The target is a transcriptional coactivator p15 (PC4) C-terminal domain-containing protein from Lacipirellulaceae.

Target sequence: MTNQTLTTNEPVARFKDGLVEIAIWQNDTENGRPFYSTSAIQRSYKDKSGDYQVTSSLSGTQLLQAARLYQQAYDTIRELEEADYQASKAEA

Starting nanobody, numbered sequentially along the chain: QVQLQESGGGLVQAGGSLRLSCAVSGITSPPSTLYWYRQAPGKQRELVAIILSGGFLYYADSAKGRFTISRDNTKNTVYLQMDNLKPEDTAVYYCNAKIDGEHYWGQGTQVTVSS

This is the structural model for those sequences.
């Protein structure tokens, strides 16, 4: 059994702009450095029954919100990768 | 000259708490990112927590729910509040600051958690 943990139960970061949100997930590899990915951009809303739903349908300013969230996610992933690199570099 | 000075380490019983500090001096620009790493004997150095100037926080799984990173921008100081400490938290803890794209390390502070 590897040193696997429950690291994938929660995202490592979550960003919102209004009802539009993105999450960053850490993906562990055996004996390697982790890598990071996002879920698809989603927008939440409350349907007529009062239940919360998600949709990938975006319009108007939500398109700009999504673009900004992807840029923010990219910058964050770069920081996480650099941090992981700095930790591994100290081994040398 | 950029200097990072860690403090607050020591010996503590399991279940106890410590608050680490790292003061950053000798700078002309504020750090964009502040980090805590740790290295236990015989293990690789590992990332513990990150705080960006914009307030984004990251915690390694081993730290989630027990450790809290924070910063005081007026003092250019980063903190690591460590609660419910366990023997496996025993390590040398290092702060790191990213300033104008360059990384600077402190000398580390020893944290020892007795069972």
């Amino acid at each position: 059994m590897t040193n696997q943990t429950l690291t994938t139960n929660e995202p490592v970061a979550r960003f919102k702009d209004g009802l539009v949100e993105i999450a960053i997930w850490q993906n562990d590899t055996e004996n390697g450095r982790p890598f990071y990915s996002t879920s698809a951009i989603q927008r939440s809303y409350k349907d007529k029954s009062g239940d919360y739903q998600v949709t990938s349908s975006l319009s108007g300013t939500q398109l700009l919100q999504a673009a900004r969230l992807y840029q923010q996610a990219y910058d964050t992933i770069r920081e996480l990768e650099e941090a992981d690199y700095q930790a591994s570099k100290a081994e040398a | 000259q950029v200097q990072l000075q860690e403090s607050g380490g020591g010996l503590v019983q399991a279940g106890g708490s410590l608050r680490l500090s790292c003061a950053v001096s000798g700078i002309t620009s504020p750090p964009s990112t502040l980090y805590w790493y740790r290295q236990a004997p015989g293990k690789q150095r590992e990332l513990v927590a990150i705080i960006l100037s914009g307030g984004f926080l990251y915690y390694a799984d081993s730290a989630k729910g027990r450790f809290t990173i924070s910063r005081d921008n007026t003092k250019n100081t980063v903190y690591l509040q460590m609660d419910n400490l366990k023997p496996e938290d025993t390590a040398v803890y290092y702060c790191n600051a990213k300033i104008d794209g360059e990384h600077y390390w402190g000398q580390g502070t020893q944290v020892t958690v007795s069972s």

All structures and changes in binding described here are computed, and none has been confirmed by measurement.

The first variant swaps the binder's threonine 33 to asparagine in CDR1 and histidine 103 to lysine in CDR3. It ranks lower than the starting design, which remains the running best. Neither can be placed reliably on the target, so there are no contacts to explain the difference.

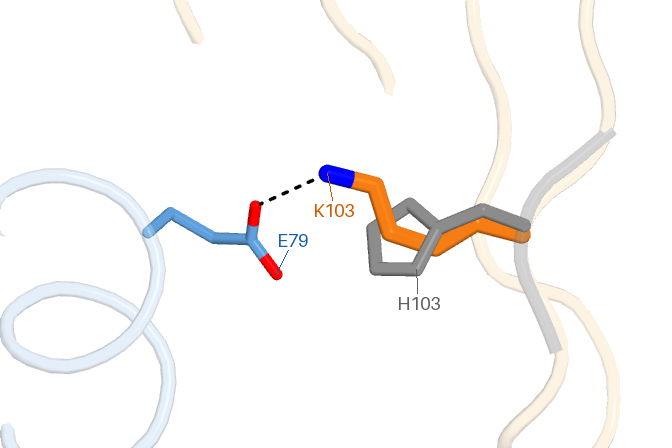
Histidine 103 to lysine near the target's Glu79, with the old binder laid onto the new pose, the old side chain gray, the new one orange and target residues blue. The close-ups each come from a single predicted structure, whose polar contacts are dashed; the description keeps to bonds found in a majority of the models.

Swapping tyrosine 35 to isoleucine in CDR1 and glycine 54 to asparagine in CDR2 gives a variant that scores far above the start. A defined binding pose now emerges. Ile35 rests against the target's helical Ala83, while Asn54 makes no lasting contact. A compact hydrophobic side chain plausibly suits the small alanine, although the swaps arrive together and cannot be credited separately. Both carry forward into the running best.

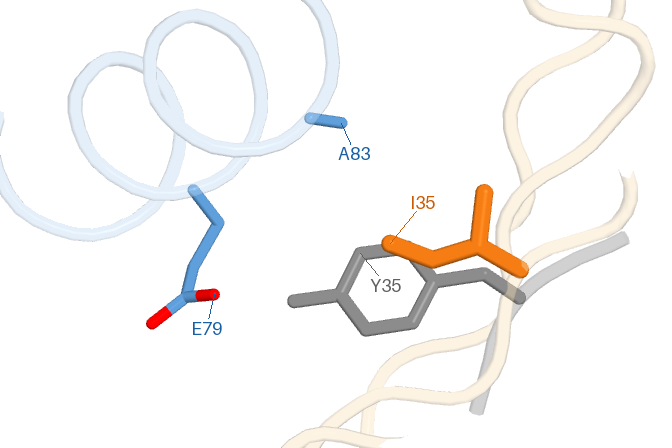
Tyrosine 35 to isoleucine, with the target's Glu79 and Ala83.

Next come two CDR2 swaps, leucine 52 to asparagine and tyrosine 58 to leucine. Predicted binding is weaker. Asn52 forms a hydrogen bond with the target's Glu79, which leucine had packed against. Leu58 keeps tyrosine's contacts with the target's Val12 and Leu80 but has no hydroxyl to bond with Gln26. The binder's Asp61 reaches the target's Thr8, yet its Ile35, Leu47 and Ile50 all lose touch with Ala83. The gains apparently do not repay the lost packing.

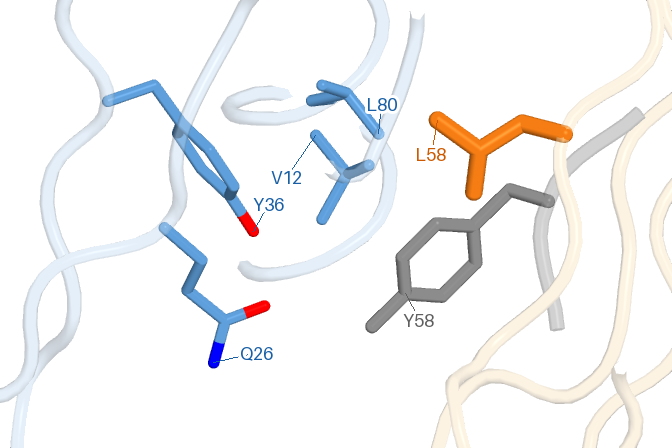
Tyrosine 58 to leucine, with the target's Val12, Gln26, Tyr36 and Leu80.

Threonine 33 to arginine, again with tyrosine 58 to leucine, ranks far lower than the running best. Thr33 had hydrogen-bonded to the target's Glu79. Arginine bonds to that residue's backbone, lies against Glu79 and Ala83, and forms salt bridges with Glu79 and Glu82, while the binder's His103 gains contact with Glu82. Leu58 again gives up the bond to the target's Gln26, and the binder's Ile50 leaves Ala83. These contacts do not explain so large a drop, a reminder that added salt bridges need not improve a design.

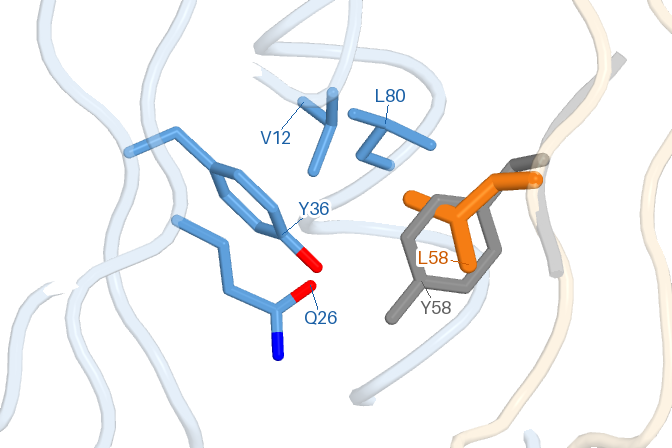
Tyrosine 58 to leucine beside the target's Val12, Gln26, Tyr36 and Leu80.

A variant combining threonine 33 to leucine, isoleucine 35 to tyrosine and, in CDR2, phenylalanine 56 to leucine is expected to be a much weaker binder. Its position on the target becomes uncertain. Leucine cannot reproduce the hydrogen bond from Thr33 to the target's Glu79, tyrosine returns bulk beside Ala83, and position 56 loses the ring that lay across Ala13, Phe15 and Thr76. Any of these could contribute.

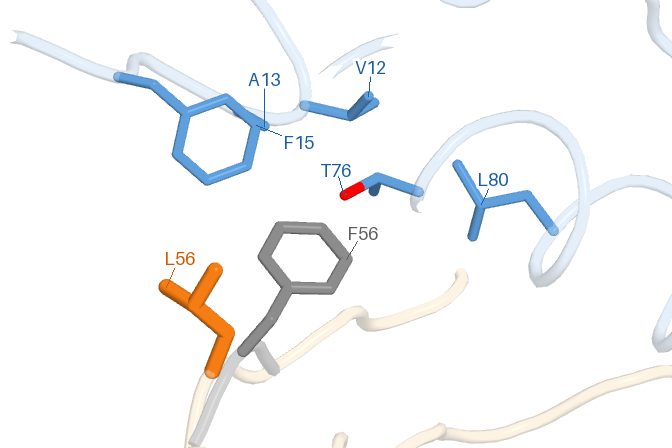
Phenylalanine 56 to leucine, laid onto the earlier design's pose, with the target's Val12, Ala13, Phe15, Thr76 and Leu80.

The next variant swaps phenylalanine 56 to tyrosine, tyrosine 58 to isoleucine and, in CDR3, isoleucine 99 to valine. The combination is predicted to be beneficial. Tyr56 still covers the target's strand residues Ala13 and Phe15, and it trades contact with Thr76 for a hydrogen bond to the backbone of Arg14. Ile58 keeps the target's Leu80 but releases Val12 and Gln26. Position 99 has no persistent contact before or after.

The neighbors adjust too. The binder's Leu52 now reaches Thr76, and its Ser53 bonds to Glu79 through both backbone and side chain. Meanwhile its Leu47 and Ile50 leave Ala83, and its Lys98 loses a salt bridge to Glu79. The new hydrogen bonds from CDR2 may outweigh those losses. All three swaps join the running best.

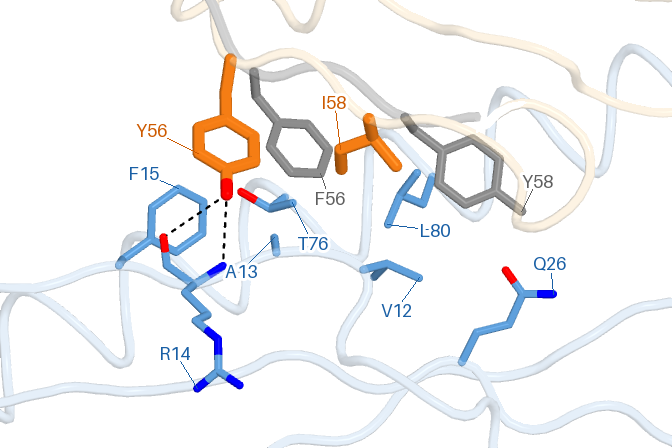
Phenylalanine 56 to tyrosine and tyrosine 58 to isoleucine, with the target's Val12, Ala13, Arg14, Phe15, Gln26, Thr76 and Leu80.

With leucine 52 to aspartate and the CDR3 swaps lysine 98 to leucine and histidine 103 to tyrosine, the design scores far below the new running best. No reliable pose remains. Lys98 had formed a salt bridge with the target's Glu82, while His103 bonded to Glu82 and lay against it and Gln86. Removing a positive charge here while placing aspartate beside the target's Glu79 probably makes a poor match for an acidic helix.

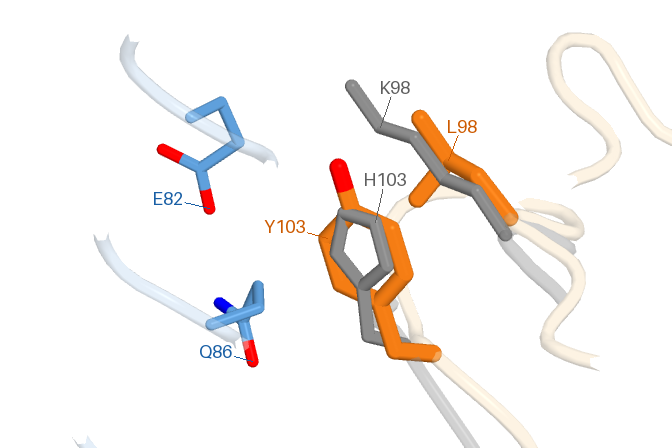
Histidine 103 to tyrosine and lysine 98 to leucine, with the target's Glu82 and Gln86.

Tyrosine 56 to phenylalanine together with isoleucine 58 to threonine is predicted to be deleterious. Phe56 regains the target's Thr76 but cannot bond to the Arg14 backbone, and the binder's Leu52 loses Thr76. Thr58 exchanges hydrophobic contact with the target's Leu80 for a hydrogen bond to the Val12 backbone. The result suggests that the tyrosine hydroxyl, the contact with Leu80, or both are worth keeping.

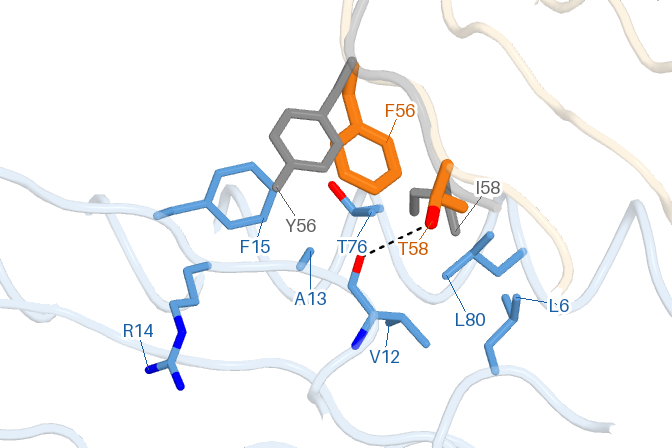
Tyrosine 56 to phenylalanine and isoleucine 58 to threonine, with the target's Leu6, Val12, Ala13, Arg14, Phe15, Thr76 and Leu80.

Swapping serine 53 to arginine and lysine 98 to tyrosine yields a variant that ranks lower. Arg53 keeps the backbone hydrogen bond to the target's Glu79 and replaces serine's side-chain bond with a salt bridge and some packing. Tyr98 only grazes the target's Glu82, where lysine had supplied a countercharge. A salt bridge gained at one glutamate does not appear to make up for one lost at the other.

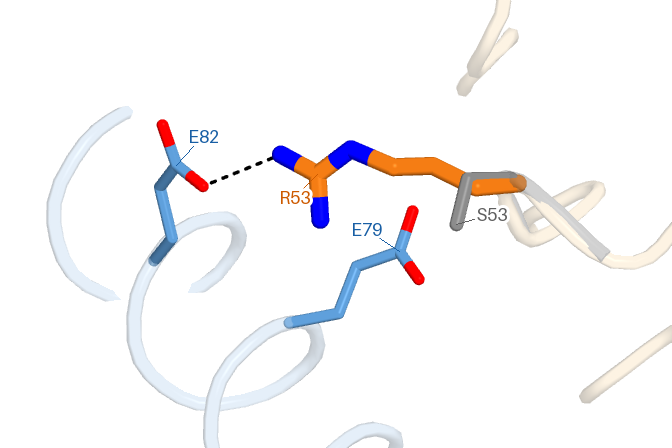
Serine 53 to arginine, with the target's Glu79 and Glu82.

For leucine 52 to phenylalanine, tyrosine 56 to aspartate and histidine 103 to tryptophan, predicted binding is much weaker. The model finds no dependable placement. Aspartate puts a charge where a ring covered the target's Ala13 and Phe15. The other swaps add bulk where Leu52 met the target's Thr76 and Glu79 and where His103 met Glu82 and Gln86. Both strand and helix contacts may suffer.

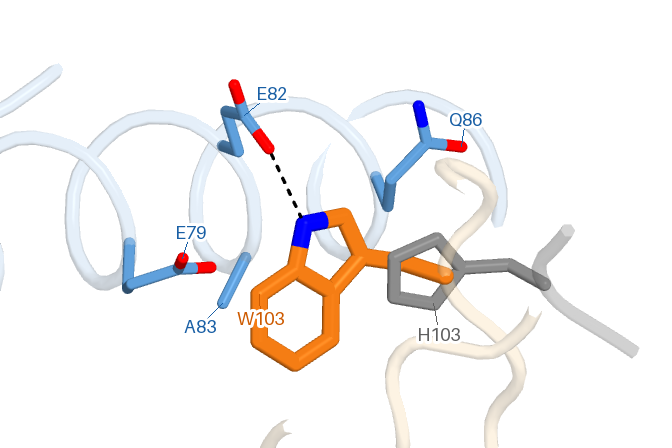
Histidine 103 to tryptophan, with the target's Glu79, Glu82, Ala83 and Gln86.

A variant with asparagine 54 to leucine and tyrosine 56 to leucine scores below the running best. Asn54 only brushed the target's Gln72, and Leu54 makes no consistent contact. Leu56 holds on to the target's Phe15 but loses Ala13 and the bond to the Arg14 backbone. Position 56 is the likelier cause, since hydrophobicity alone cannot replace tyrosine's reach and hydroxyl.

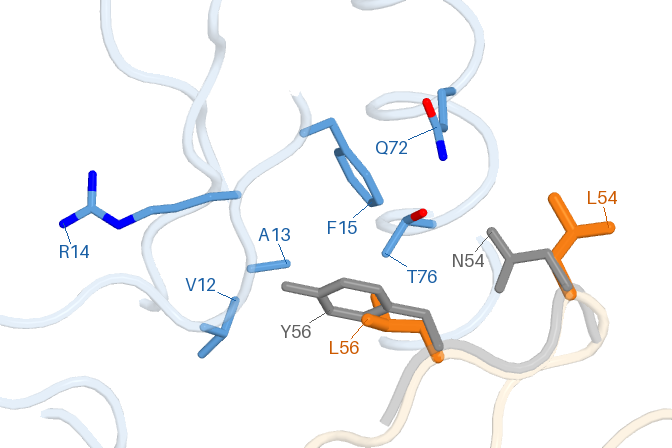
Tyrosine 56 to leucine and asparagine 54 to leucine, with the target's Val12, Ala13, Arg14, Phe15, Gln72 and Thr76.

Leucine 52 to lysine, paired with serine 53 to aspartate, is predicted to be strongly deleterious. The pose is no longer well defined. Lysine might complement the target's Glu79, but it replaces a branched side chain that fitted against both Thr76 and Glu79. Aspartate would likely repel the same glutamate that accepted serine's hydrogen bonds.

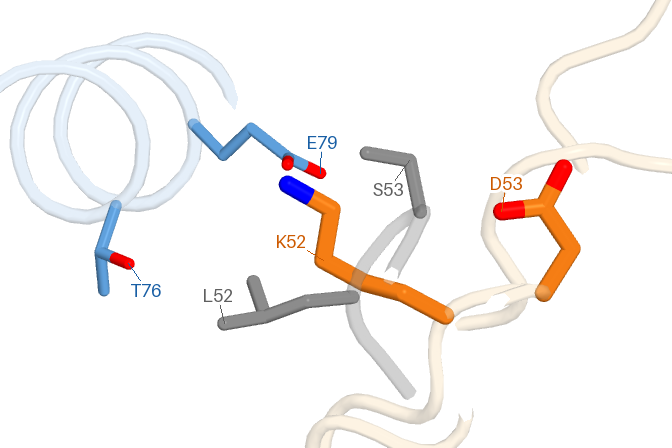
Leucine 52 to lysine and serine 53 to aspartate, laid onto the earlier design's pose, with the target's Thr76 and Glu79.

The variant carrying threonine 33 to leucine and isoleucine 58 to glutamate ranks far lower. It too lacks a trustworthy pose. Each swap plausibly mismatches its surroundings: leucine removes a hydroxyl that bonded to the target's Glu79, and glutamate brings a charge to the target's hydrophobic Leu80.

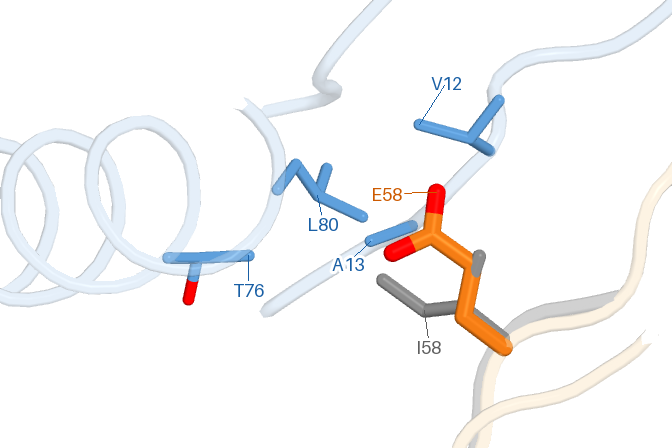
Isoleucine 58 to glutamate, laid onto the earlier design's pose, with the target's Val12, Ala13, Thr76 and Leu80.

Combining threonine 33 to lysine, tyrosine 56 to glutamate and isoleucine 58 to tyrosine gives what is expected to be a far weaker binder. Its placement is unresolved. Tyr58 was compatible with a defined pose earlier, so suspicion falls more on the other swaps. Glutamate removes the ring from the target's Ala13 and Phe15, and lysine is much longer than the threonine that bonded to Glu79.

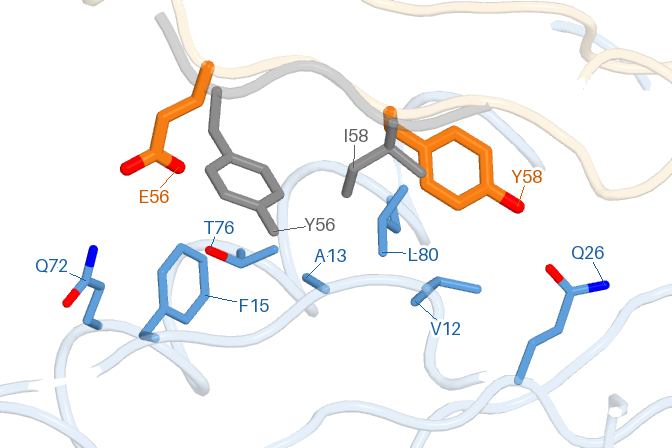
Tyrosine 56 to glutamate and isoleucine 58 to tyrosine, laid onto the earlier design's pose, with the target's Val12, Ala13, Phe15, Gln26, Gln72, Thr76 and Leu80.

Threonine 33 to histidine with isoleucine 35 to tyrosine scores far below the running best. His33 still bonds to the target's Glu79, and Tyr35 still touches Ala83. The binder's Leu47 even gains Ala83, and its Ile58 gains Thr76. However, its Leu52 leaves Thr76 and its Ser53 no longer bonds to Glu79. The larger CDR1 side chains may keep their own partners while displacing CDR2.

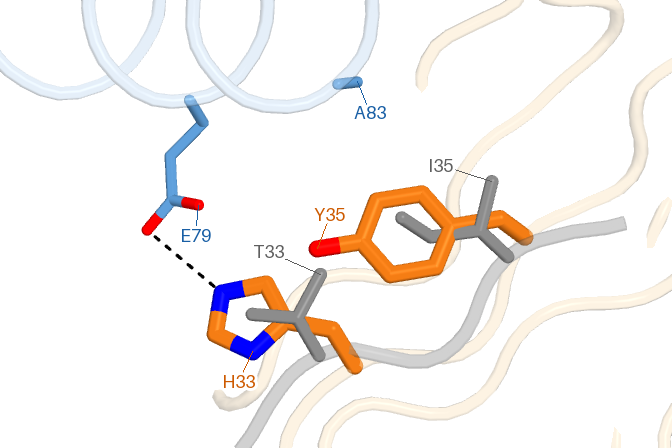
Threonine 33 to histidine and isoleucine 35 to tyrosine, with the target's Glu79 and Ala83.

Predicted binding is weaker with leucine 52 to asparagine, tyrosine 56 to leucine and isoleucine 58 to valine. Val58 preserves contact with the target's Leu80. Asn52 loses Thr76 and scarcely reaches Glu79, while Leu56 meets Phe15 and Thr76 but gives up Ala13 and the Arg14 backbone. The binder's unchanged Ser53 also loses its bonds to Glu79, suggesting that it depends on its neighbors for positioning.

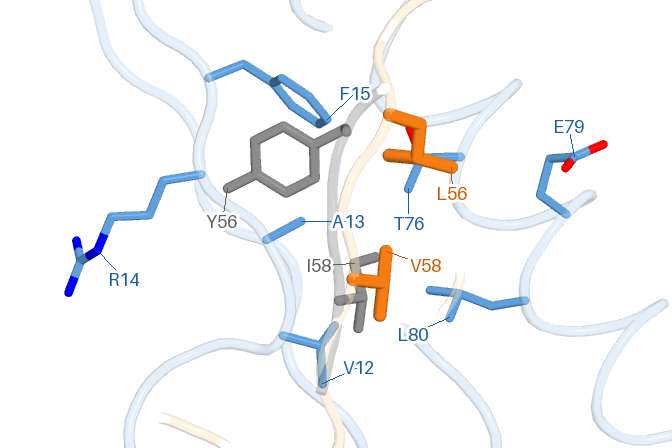
Tyrosine 56 to leucine and isoleucine 58 to valine, with the target's Val12, Ala13, Arg14, Phe15, Thr76, Glu79 and Leu80.

Leucine 52 to valine and, in CDR3, asparagine 96 to aspartate together rank far lower. The binder cannot be placed with confidence. Valine may be too short to span the target's Thr76 and Glu79. Asn96 had only a marginal contact with the target's Gln86, but aspartate adds negative charge near an acidic helix, so either swap could be responsible.

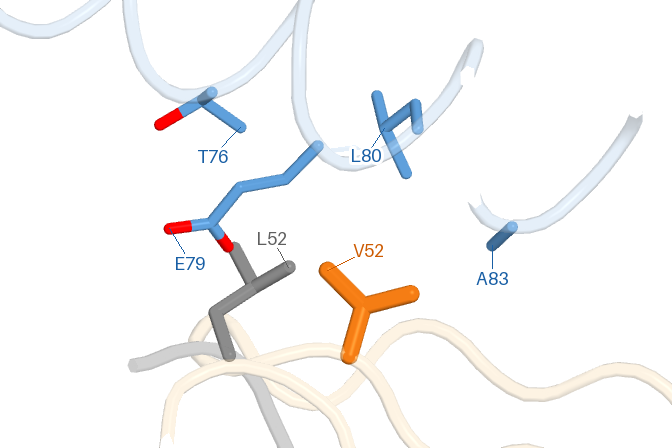
Leucine 52 to valine, with the target's Thr76, Glu79, Leu80 and Ala83.

The pairing of leucine 52 to phenylalanine and tyrosine 56 to proline is predicted to be highly deleterious. Phe52 keeps only the target's Glu79, and Pro56 only Phe15. The binder's Lys98 gains a salt bridge to Glu79, but its Thr33 and Ser53 lose their hydrogen bonds to that residue. A bulkier neighbor or proline's constrained backbone may disturb the arrangement around this glutamate.

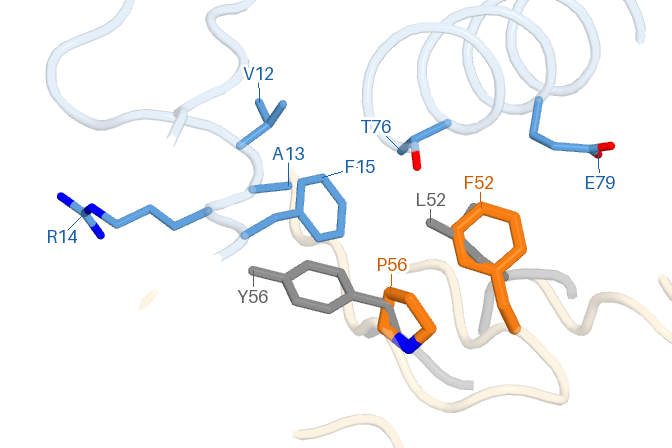
Tyrosine 56 to proline and leucine 52 to phenylalanine, with the target's Val12, Ala13, Arg14, Phe15, Thr76 and Glu79.

A variant with tyrosine 56 to leucine and lysine 98 to histidine is expected to be a weaker binder. Leu56 retains only the target's Phe15. His98, shorter than lysine and mostly uncharged, does not sustain the salt bridge to the target's Glu82, and the binder's His103 loses its hydrogen bond there too. Losses on both the strand and the helix probably account for the decline.

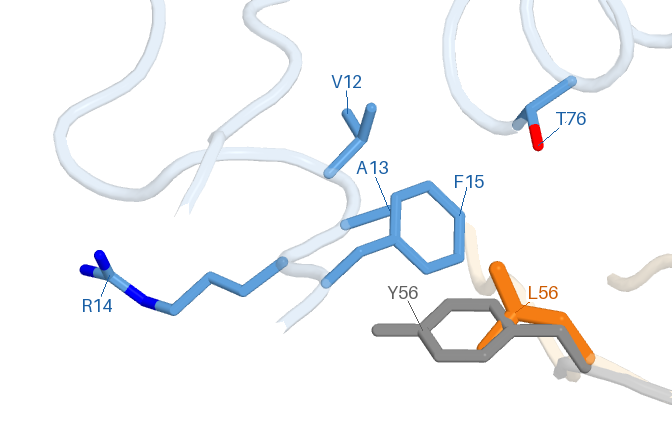
Tyrosine 56 to leucine, with the target's Val12, Ala13, Arg14, Phe15 and Thr76.

The best design overall carries tyrosine 35 to isoleucine, glycine 54 to asparagine, phenylalanine 56 to tyrosine, tyrosine 58 to isoleucine and isoleucine 99 to valine. It ranks far higher than the start, and its interface is predicted with moderate confidence.

Final sequence: QVQLQESGGGLVQAGGSLRLSCAVSGITSPPSTLIWYRQAPGKQRELVAIILSNGYLIYADSAKGRFTISRDNTKNTVYLQMDNLKPEDTAVYYCNAKVDGEHYWGQGTQVTVSS

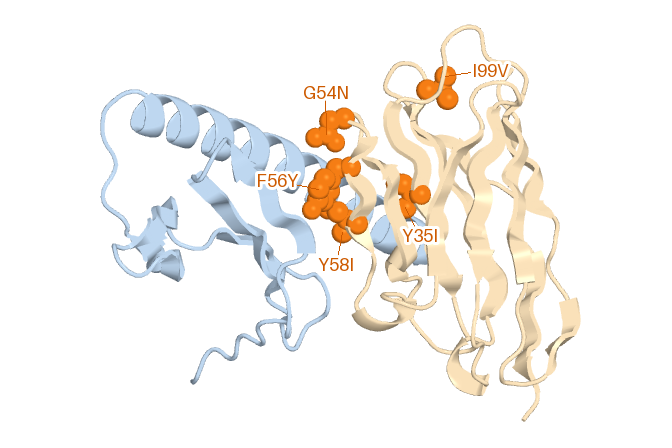
The whole final complex, with the target pale blue, the binder pale orange and side chains that differ from the start as orange spheres.

Because every variant combines swaps, the preferences at individual positions are inferences. Along the target's acidic helix, the predictions favor small hydroxyl side chains at binder positions 33 and 53 to bond with Glu79, and Lys98 and His103 to engage Glu82. They favor medium-sized aliphatic residues alongside: Leu52 against the target's Thr76 and Glu79, Ile58 against Leu80, and Ile35 against Ala83. On the target's strand, they favor tyrosine at binder position 56, whose ring covers Ala13 and Phe15 while it bonds to the Arg14 backbone.

The binder's framework extends this interface, with Tyr37 at the target's Ala83 and Ala87, Trp105 at Gln86, Gln44 and Arg45 around Ala90 and Glu91, and Asp61 at Thr8, though none of these positions is varied. The binder's Asn54 and Val99 contribute little direct contact.

The predictions argue against acidic side chains near the target's glutamates or hydrophobic patches, extra bulk at binder positions 33, 35 and 52, and removal of the ring at 56 or the charge at 98. They favor keeping the close fit and hydrogen bonds around Glu79 over adding long, positively charged side chains simply because the target helix is acidic.